# Mutating a nanobody against a hemerythrin family protein

The surface this nanobody covers is made of helices and a short connecting loop, with charged side chains scattered among nonpolar ones. It belongs to the target, a hemerythrin family protein from Geobacteraceae. All structures and binding outcomes here are computed predictions, not measurements.

Target sequence: MSMQWTSDLATGVAEIDNQHKEIFARFDRLFNACSEGKGKEEVLRLLLFLQDYVKEHFSAEERLQLREAYPQYAEHKAQHASFIAEVERLACEFAAEGATLPLVIKTNKTLSSWLVQHISKTDMAFAGYLRSQA

Starting nanobody: QVQLQESGGGLVQPGGSLRLSCAASGSISSKNAMGWYRQTPGNQRELVATINDDGETYYADSLKGRFTISRENAENTVYLQMNSLKPEDTAIYYCKYVVRIGPYLSAVYWGQGTQVTVSS

Folding the sequences together gives this model.
């Protein structure tokens, strides 16, 4: 059950779509690493990646939304803040407890589920708004 | 149904100031954003600035520092304070109002435009 970016998830904004593809590729690496018994190391790489990259990605989306006068900006940004908080919380758990198998599984499941839902619904709503302005 | 009433344009000397206003009436949702755009003949409308209902703003890079967007939520009115005006700021300025009308739908309204002319 690997995460794969598909054209159904395309927003039509190249920068955003490329950033989504990079995030999906990182989750796919974790899935493959788990299948090879190497999930503990790869989940730490994923969390380090997310702590910086996803903030940059969300900031790019939020700037575009302000530029385009998107009326649902505040709701969208709140979801971003919630995800960043969850990444930080999981990182703290890893620092305190180490990369236990239950925590690796929880991290992969929680973050991938959130990301797919956010992109397929919330980001696609913004993509729809952009198309209605064209 | 929303109607936009723009005012405040006119003729001004280089270095001068103008304040544009745009009042939206008939609003159906508190979830909205407003903005100012400008257009010269033969060119596309270009963004000047936007402001959402929480007061967060975005400015075109070339205009930052000289122009200030603000709003009065109680009256659904957006303002553009334009300082240190230059001849290249001469354009028709348009108000934009975007309002949420459903979970996945927004309505976009444009004003008729107000002329700003900067010349000696």
């Amino acid at each position: 059950m690997s995460m794969q970016w598909t054209s159904d998830l395309a927003t039509g904004v190249a920068e955003i779509d490329n950033q989504h593809k990079e995030i999906f590729a990182r989750f796919d690496r974790l899935f493959n690493a788990c299948s090879e018994g190497k999930g503990k190391e790869e989940v730490l790489r994923l969390l380090l990646f997310l702590q910086d990259y996803v903030k940059e990605h969300f900031s790019a989306e939020e700037r575009l939304q302000l530029r385009e006068a998107y009326p649902q900006y505040a709701e969208h940004k709140a979801q971003h803040a919630s995800f960043i908080a969850e990444v930080e919380r999981l990182a703290c758990e890893f620092a305190a407890e180490g990369a236990t198998l239950p925590l690796v599984i929880k991290t992969n499941k929680t973050l991938s589920s959130w990301l797919v839902q956010h992109i397929s619904k919330t980001d696609m709503a913004f993509a729809g708004y952009l198309r209605s302005q064209a | 149904q929303v109607q936009l009433q723009e005012s405040g344009g006119g003729l001004v000397q280089p270095g001068g100031s103008l304040r544009l206003s745009c009042a939206a009436s008939g609003s159906i949702s508190s979830k909205n954003a407003m903005g100012w755009y400008r257009q010269t003949p033969g060119n596309q409308r270009e963004l000047v600035a936007t402001i959402n209902d929480d007061g967060e703003t975005y400015y075109a890079d070339s205009l930052k520092g000289r122009f200030t967007i603000s709003r009065e939520n109680a009256e659904n009115t957006v303002y553009l304070q334009m300082n240190s005006l230059k001849p290249e700021d001469t354009a028709i300025y348009y108000c934009k109002y975007v309002v949420r009308i459903g979970p996945y739908l927004s309505a976009v309204y444009w004003g008729q435009g107000t002329q700003v002319t900067v010349s000696s």

Numbering is sequential along each chain and follows no antibody scheme. Every mutation is in the binder, whose binding loops are CDR1, CDR2 and CDR3.

At the start, CDR1 touches the target's Ala69, while CDR2 meets the target's Leu66, Arg67, Tyr73 and Lys77. CDR3 covers the target around Pro71 and Tyr129. This design is the first running best.

## Asn32→Ile and Tyr58→Glu

Should I expect Asn32→Ile with Tyr58→Glu to boost binding?

No, expect a steep decline. In CDR2, Tyr58 rests against the target's Leu66 and Arg67, while Asn32 in CDR1 only grazes the target's Pro71. The variant has no reliable placement on the target. Lost aromatic packing may contribute, but the two mutations cannot be judged separately, and both are dropped.

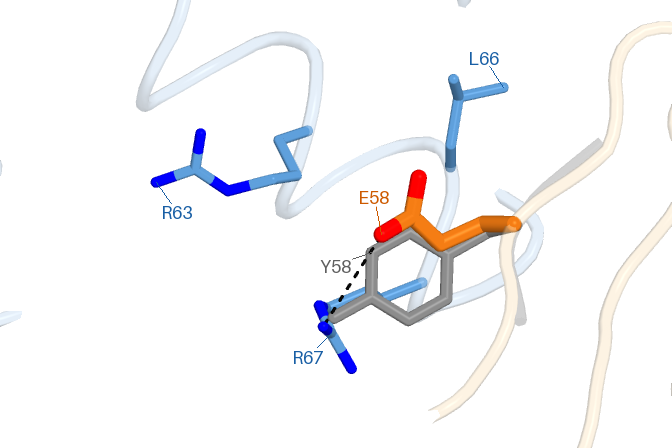
Tyr58→Glu, with the old side chain gray, the new one orange, and the target's Arg63, Leu66 and Arg67 blue. Each close-up shows one of several predicted models, with close polar atoms joined by dashes; some don't hold up in repeat predictions, and the text doesn't count them.

## Tyr58→Arg and Arg100→Thr

Do Tyr58→Arg and Arg100→Thr reduce the binder's affinity for the target?

Yes, predicted affinity falls sharply. Arg100 in CDR3 lies against the target's Pro71 and Gln72 and forms a salt bridge with its Glu75. Threonine cannot make that bridge, and arginine at 58 would put positive charge near the target's Arg67. Either could explain why no convincing complex emerges. Neither is kept.

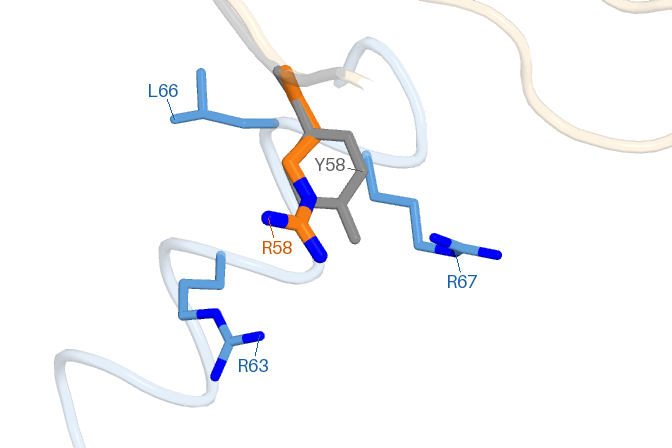
Tyr58→Arg beside the target's Arg63, Leu66 and Arg67.

## Ala33→Leu and Asp54→Tyr

Where does the Ala33→Leu, Asp54→Tyr variant land relative to the running best?

Far below it in predicted binding. Ala33 in CDR1 sits against the target's Ala69, and Asp54 in CDR2 just brushes its Ala74. Both replacements are bulkier, so crowding is plausible, though the variant's position is too uncertain to confirm it. The starting design stays.

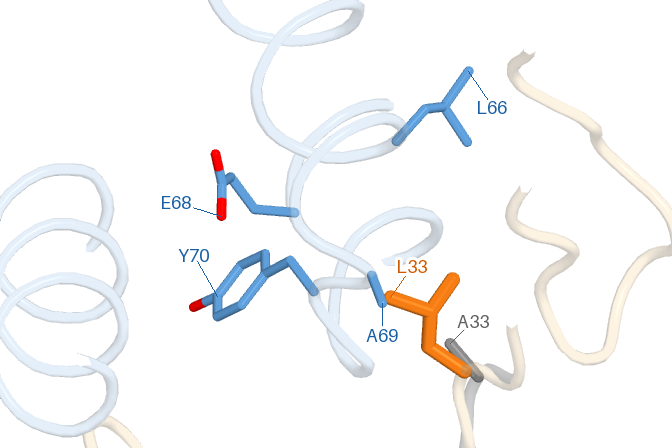
Ala33→Leu, overlaid on the earlier design's pose, with the target's Leu66, Glu68, Ala69 and Tyr70.

## Val99→Lys and Gly102→Ser

Do Val99→Lys and Gly102→Ser do anything to binding at all?

Yes, they are predicted to strengthen it. Before and after, these CDR3 positions only skim the target's Pro71 and Gln72, so the benefit seems indirect. Elsewhere, the binder's Lys31 gains a salt bridge to target Glu75 and its Asn52 a hydrogen bond to the backbone of target Tyr70, while its Lys96 lets go of target Gln133. Both mutations carry forward.

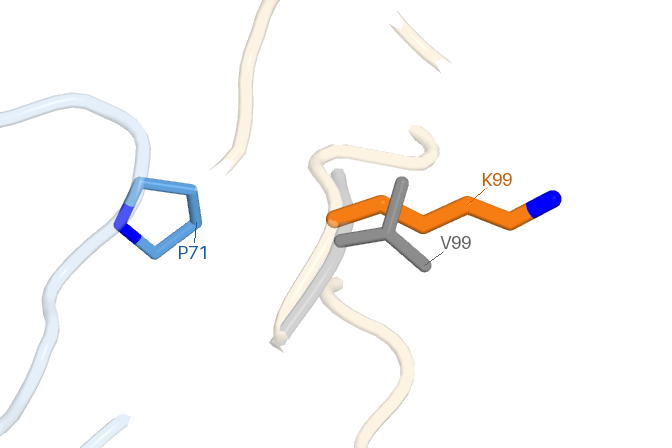
Val99→Lys near the target's Pro71.

## Pro103→Arg, Leu105→Gly and Val108→Thr

Is Pro103→Arg with Leu105→Gly and Val108→Thr an upgrade over the running best for binding?

Yes, it is a predicted upgrade. In CDR3, Arg103 keeps proline's backbone hydrogen bond to the target's Gln72 and adds a salt bridge to its Glu75. Leu105 has no lasting contact, whereas flexible glycine bonds to target Gln72 through its backbone. Threonine, shaped like valine but polar, turns a faint touch on target Gln133 into a hydrogen bond. Any of the three may help, and all are kept.

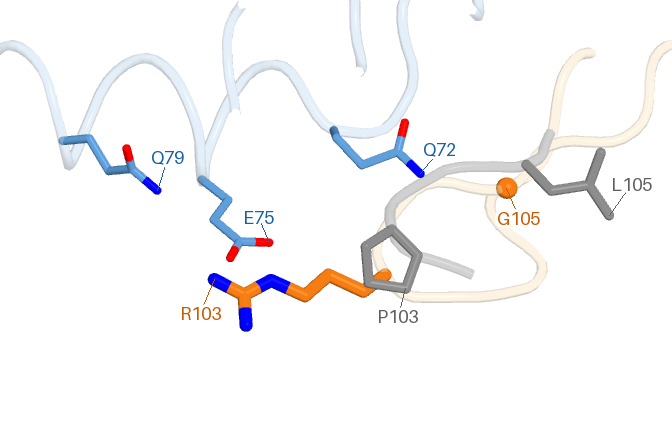
Pro103→Arg and Leu105→Gly with the target's Gln72, Glu75 and Gln79.

## Glu56→Leu and Lys96→Asn

In short, what is the expected effect of Glu56→Leu and Lys96→Asn on binding?

They are expected to diminish it greatly. Glu56 in CDR2 hydrogen bonds to the target's Tyr73 and pairs with its Lys77, neither of which leucine can do. Lys96 in CDR3 bonds to target Gln133, perhaps beyond asparagine's reach. The variant finds no dependable binding position and is set aside.

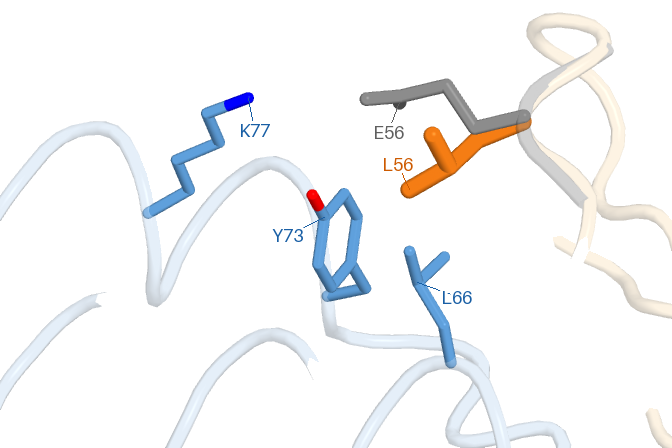
Glu56→Leu, overlaid on the earlier design's pose, with the target's Leu66, Tyr73 and Lys77.

## Tyr58→Gln and Tyr104→Leu

Should I expect Tyr58→Gln and Tyr104→Leu to boost binding?

No, expect a large decline. Gln58 still meets the target's Leu66 and Arg67 but loses its Arg63, while Leu104 in CDR3 retains contact with target Ala125. The binder's Ser102 loses a bond to target Gln72, and its Arg103 the bridge to target Glu75. New hydrogen bonds to the target's backbone apparently do not compensate, and the pair is dropped.

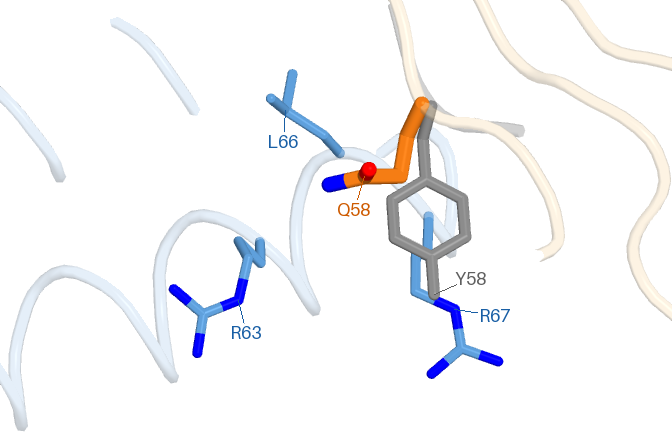
Tyr58→Gln beside the target's Arg63, Leu66 and Arg67.

## Asp54→Gly and Val98→Ala

Do Asp54→Gly and Val98→Ala reduce the binder's affinity?

No, they raise the predicted affinity. Ala98 in CDR3 keeps valine's contacts with the target's Pro71 and Tyr129, and Gly54 gives up only a marginal touch. The binder's Lys31, rather than its Arg103, now pairs with target Glu75, and its Lys96 bonds to the backbone of target Glu68. Smaller side chains may let the loops settle differently. Both join the running best.

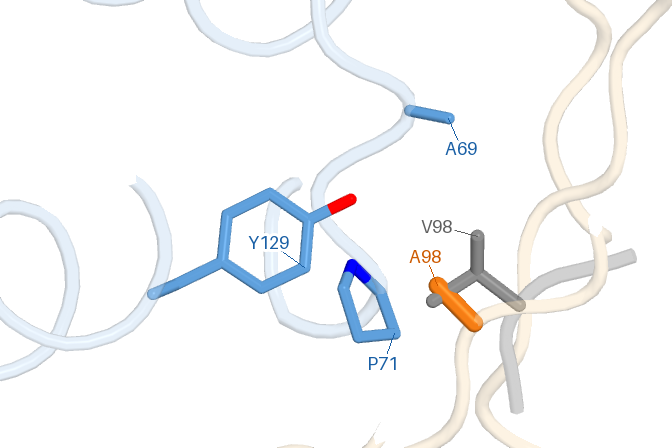
Val98→Ala with the target's Ala69, Pro71 and Tyr129.

## Tyr58→Ile, Lys99→Glu and Gly105→Ser

Where does the variant with Tyr58→Ile, Lys99→Glu and Gly105→Ser land relative to the running best?

About on par in predicted binding. Ile58 still covers the target's Leu66 and Arg67, Ser105 preserves the backbone bond to its Gln72, and position 99 stays peripheral. Salt bridges appear at the target's Arg63 and Glu68 while one to its Glu75 disappears, possibly an even trade. The running best is unchanged.

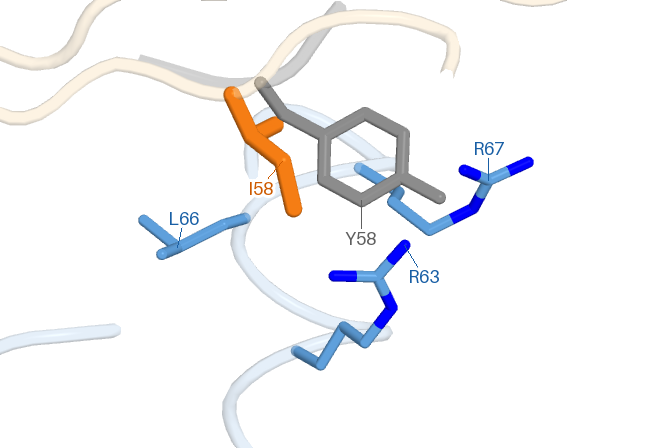
Tyr58→Ile beside the target's Arg63, Leu66 and Arg67.

## Ala98→Lys, Lys99→Ala and Ser106→His

Do Ala98→Lys, Lys99→Ala and Ser106→His do anything to binding?

Yes, they weaken modelled binding severely. Lys98 reaches the target's Gln133 but leaves its Pro71, suggesting that a long, charged chain fits this spot poorly. Also in CDR3, His106 keeps serine's partners and Ala99 remains marginal. The binder's Lys31 loses target Glu75, and its framework Leu47 loses target Arg67. None is kept.

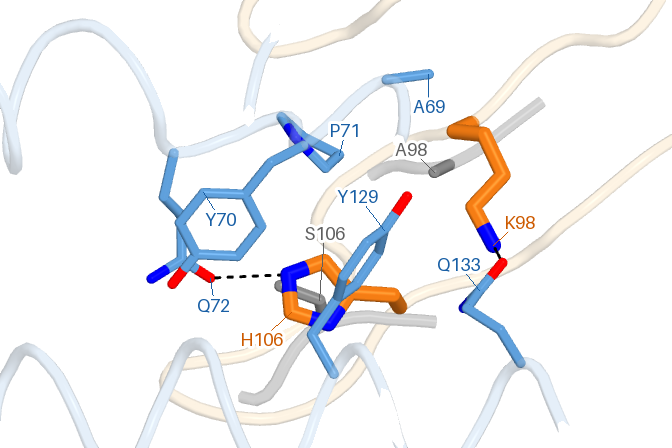
Ser106→His and Ala98→Lys with the target's Pro71, Gln72, Tyr129 and Gln133.

## Thr50→Arg, Tyr58→Ser and Ser102→Ala

Is Thr50→Arg with Tyr58→Ser and Ser102→Ala an upgrade for binding?

No, it is a major predicted downgrade. Thr50 in CDR2 hydrogen bonds to the backbone of the target's Leu66 and nestles against its Ala69, where arginine may not fit. Serine offers less packing surface at 58, and Ser102 has little contact to lose. No clear binding arrangement is found, and all three are discarded.

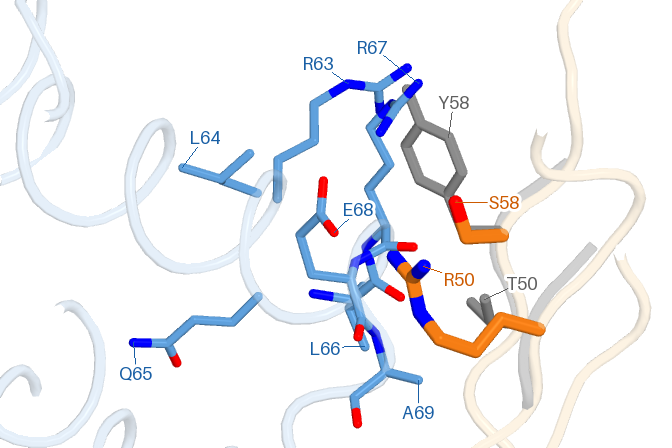
Thr50→Arg and Tyr58→Ser, overlaid on the earlier design's pose, with target residues Arg63 through Ala69.

## Glu56→Met, Ser106→Phe and Thr108→Leu

Briefly, what is the expected effect of Glu56→Met, Ser106→Phe and Thr108→Leu?

They are expected to diminish binding sharply. The original side chains hydrogen bond to the target's Tyr73, Gln72 and Gln133, respectively. Their greasy replacements cannot supply those bonds, which may be why the variant cannot be placed reliably. The running best stands.

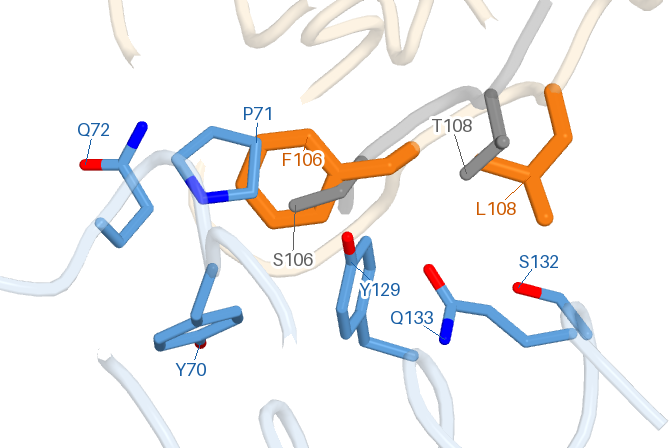
Ser106→Phe and Thr108→Leu with the target's Pro71, Gln72, Tyr129 and Gln133.

## Ala98→Pro and Gly105→Leu

Should I expect a boost in binding from Ala98→Pro and Gly105→Leu?

No, expect a heavy loss. Pro98 still touches the target's Pro71 and Tyr129 and adds its Ala69, but restoring Leu105 removes that position's backbone bond to target Gln72. The binder's Lys31 also loses target Glu75, and its Lys96 a bond to target Tyr129. Either rigid proline or bulky leucine could distort CDR3. Both are dropped.

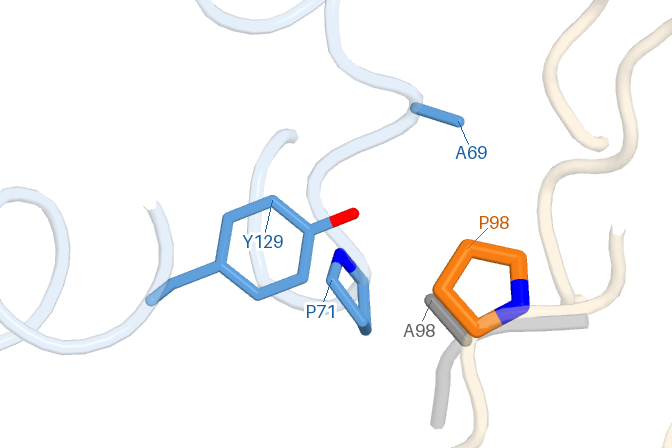
Ala98→Pro with the target's Ala69, Pro71 and Tyr129.

## Asn32→Trp and Thr50→Asp

Do Asn32→Trp and Thr50→Asp reduce affinity for the target?

Yes, a large reduction is predicted. Aspartate would put a negative charge where Thr50 meets the target's Ala69 and Leu66 backbone, and tryptophan adds bulk near its Pro71. Without a trustworthy model of the complex, the cause stays open. Neither carries forward.

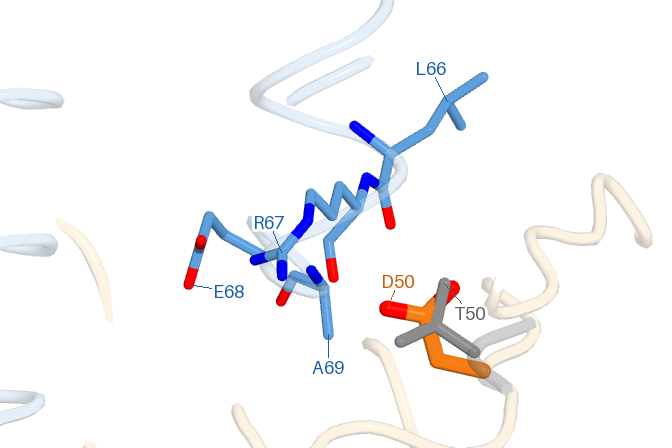
Thr50→Asp, overlaid on the earlier design's pose, with target residues Leu66 through Ala69.

## Ala33→Thr, Thr50→Tyr and Arg100→Gly

Where does the variant with Ala33→Thr, Thr50→Tyr and Arg100→Gly land?

Far below the running best in computed binding. Ala33 and Thr50 both touch the target's Ala69, so enlarging them may crowd it, while glycine cannot replace Arg100's salt bridge to target Glu75. The variant has no well-defined position on the target and is not kept.

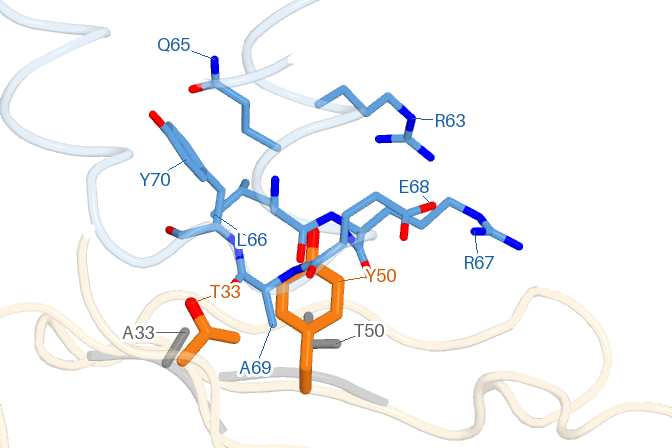
Thr50→Tyr and Ala33→Thr, overlaid on the earlier design's pose, with the target's Leu66, Arg67 and Ala69.

## Ala33→Pro, Tyr104→Trp and Ser106→Ala

Do Ala33→Pro, Tyr104→Trp and Ser106→Ala affect binding at all?

Yes, they are predicted to weaken it. Tyr104 lies on the target's Lys121 and Ala125, but tryptophan moves to its Gln72, Glu75, His76, Gln79 and Thr122. Pro33 adds contact with target Pro71. However, Ala106 loses serine's hydrogen bond to target Gln72, and the binder's Lys31 loses target Glu75, which may outweigh the extra packing. All three are dropped.

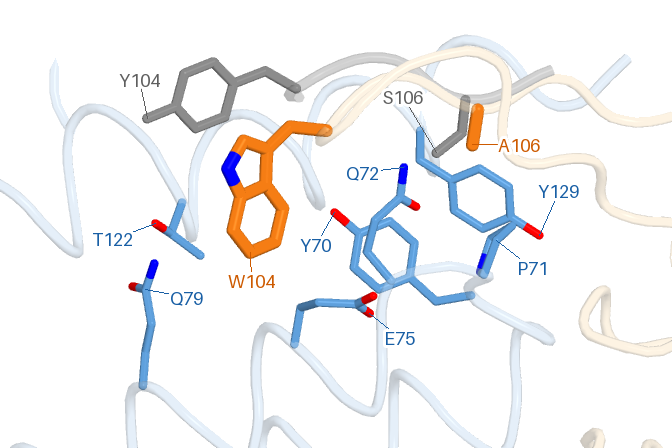
Tyr104→Trp and Ser106→Ala with the target's Pro71, Gln72, Glu75, Gln79, Thr122 and Tyr129.

## Tyr58→Asp and Gly105→Asn

Is Tyr58→Asp with Gly105→Asn an upgrade over the running best?

No, it is predicted to be a sideways move. Asp58 still meets the target's Leu66 and Arg67, suggesting that a ring is not essential, and Asn105 keeps the backbone bond to its Gln72. Hydrogen bonds gained with the target's Arg67, Gln72 and Gln133 may offset one lost with its Tyr73. The running best remains.

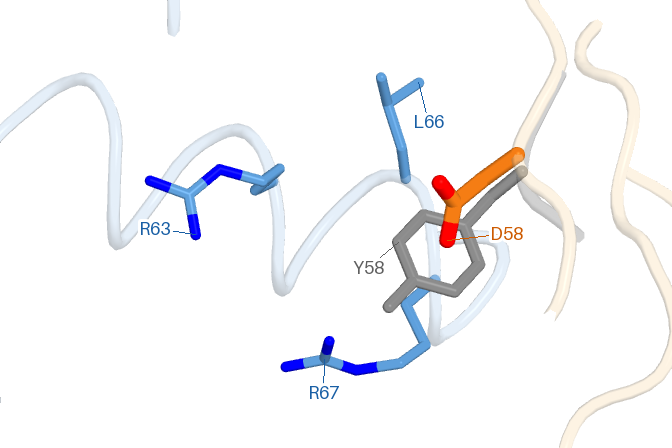
Tyr58→Asp beside the target's Arg63, Leu66 and Arg67.

## The resulting design

The overall best carries Asp54→Gly, Val98→Ala, Val99→Lys, Gly102→Ser, Pro103→Arg, Leu105→Gly and Val108→Thr. It is predicted to bind far better than the start, with a confidently modelled interface.

Final sequence: QVQLQESGGGLVQPGGSLRLSCAASGSISSKNAMGWYRQTPGNQRELVATINDGGETYYADSLKGRFTISRENAENTVYLQMNSLKPEDTAIYYCKYAKRISRYGSATYWGQGTQVTVSS

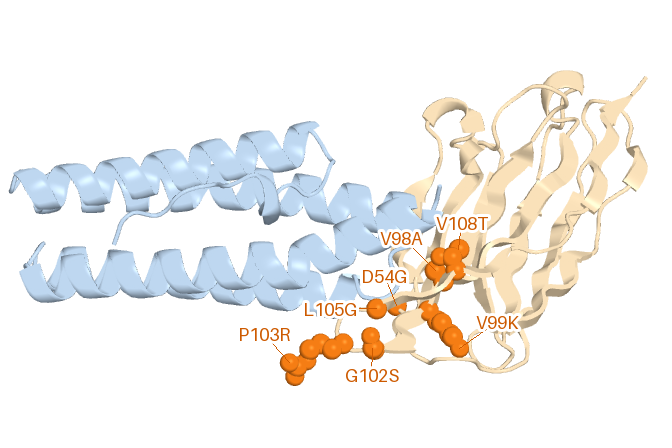
The whole final complex, with the target pale blue, the binder pale orange, and side chains that differ from the start as orange spheres.

## What does this target want from a binder?

Because the mutations come in groups, preferences at single positions are inferences. The predictions favor compact binder residues against the target's loop: Ala33 and Thr50 on its Ala69, and Ala98 and Ser106 on its Pro71 and nearby Tyr129.

Around that center, they favor polar partners. The binder's Lys31 and Arg100 pair with target Glu75, its Glu56 bonds to target Tyr73, and its Lys96 and Thr108 bond to target Gln133. At binder position 105, glycine, serine and asparagine all allow the backbone bond to target Gln72, whereas leucine does not. Tyrosine fares best at binder position 104. Binder position 58 is less clear, since isoleucine and aspartate appear in neutral variants and other replacements in much poorer ones.

The predictions argue against enlarging binder positions 33, 50, 98 or 106, removing the charge at 100, or trading the hydrogen bonding side chains at 56, 106 and 108 for greasy ones.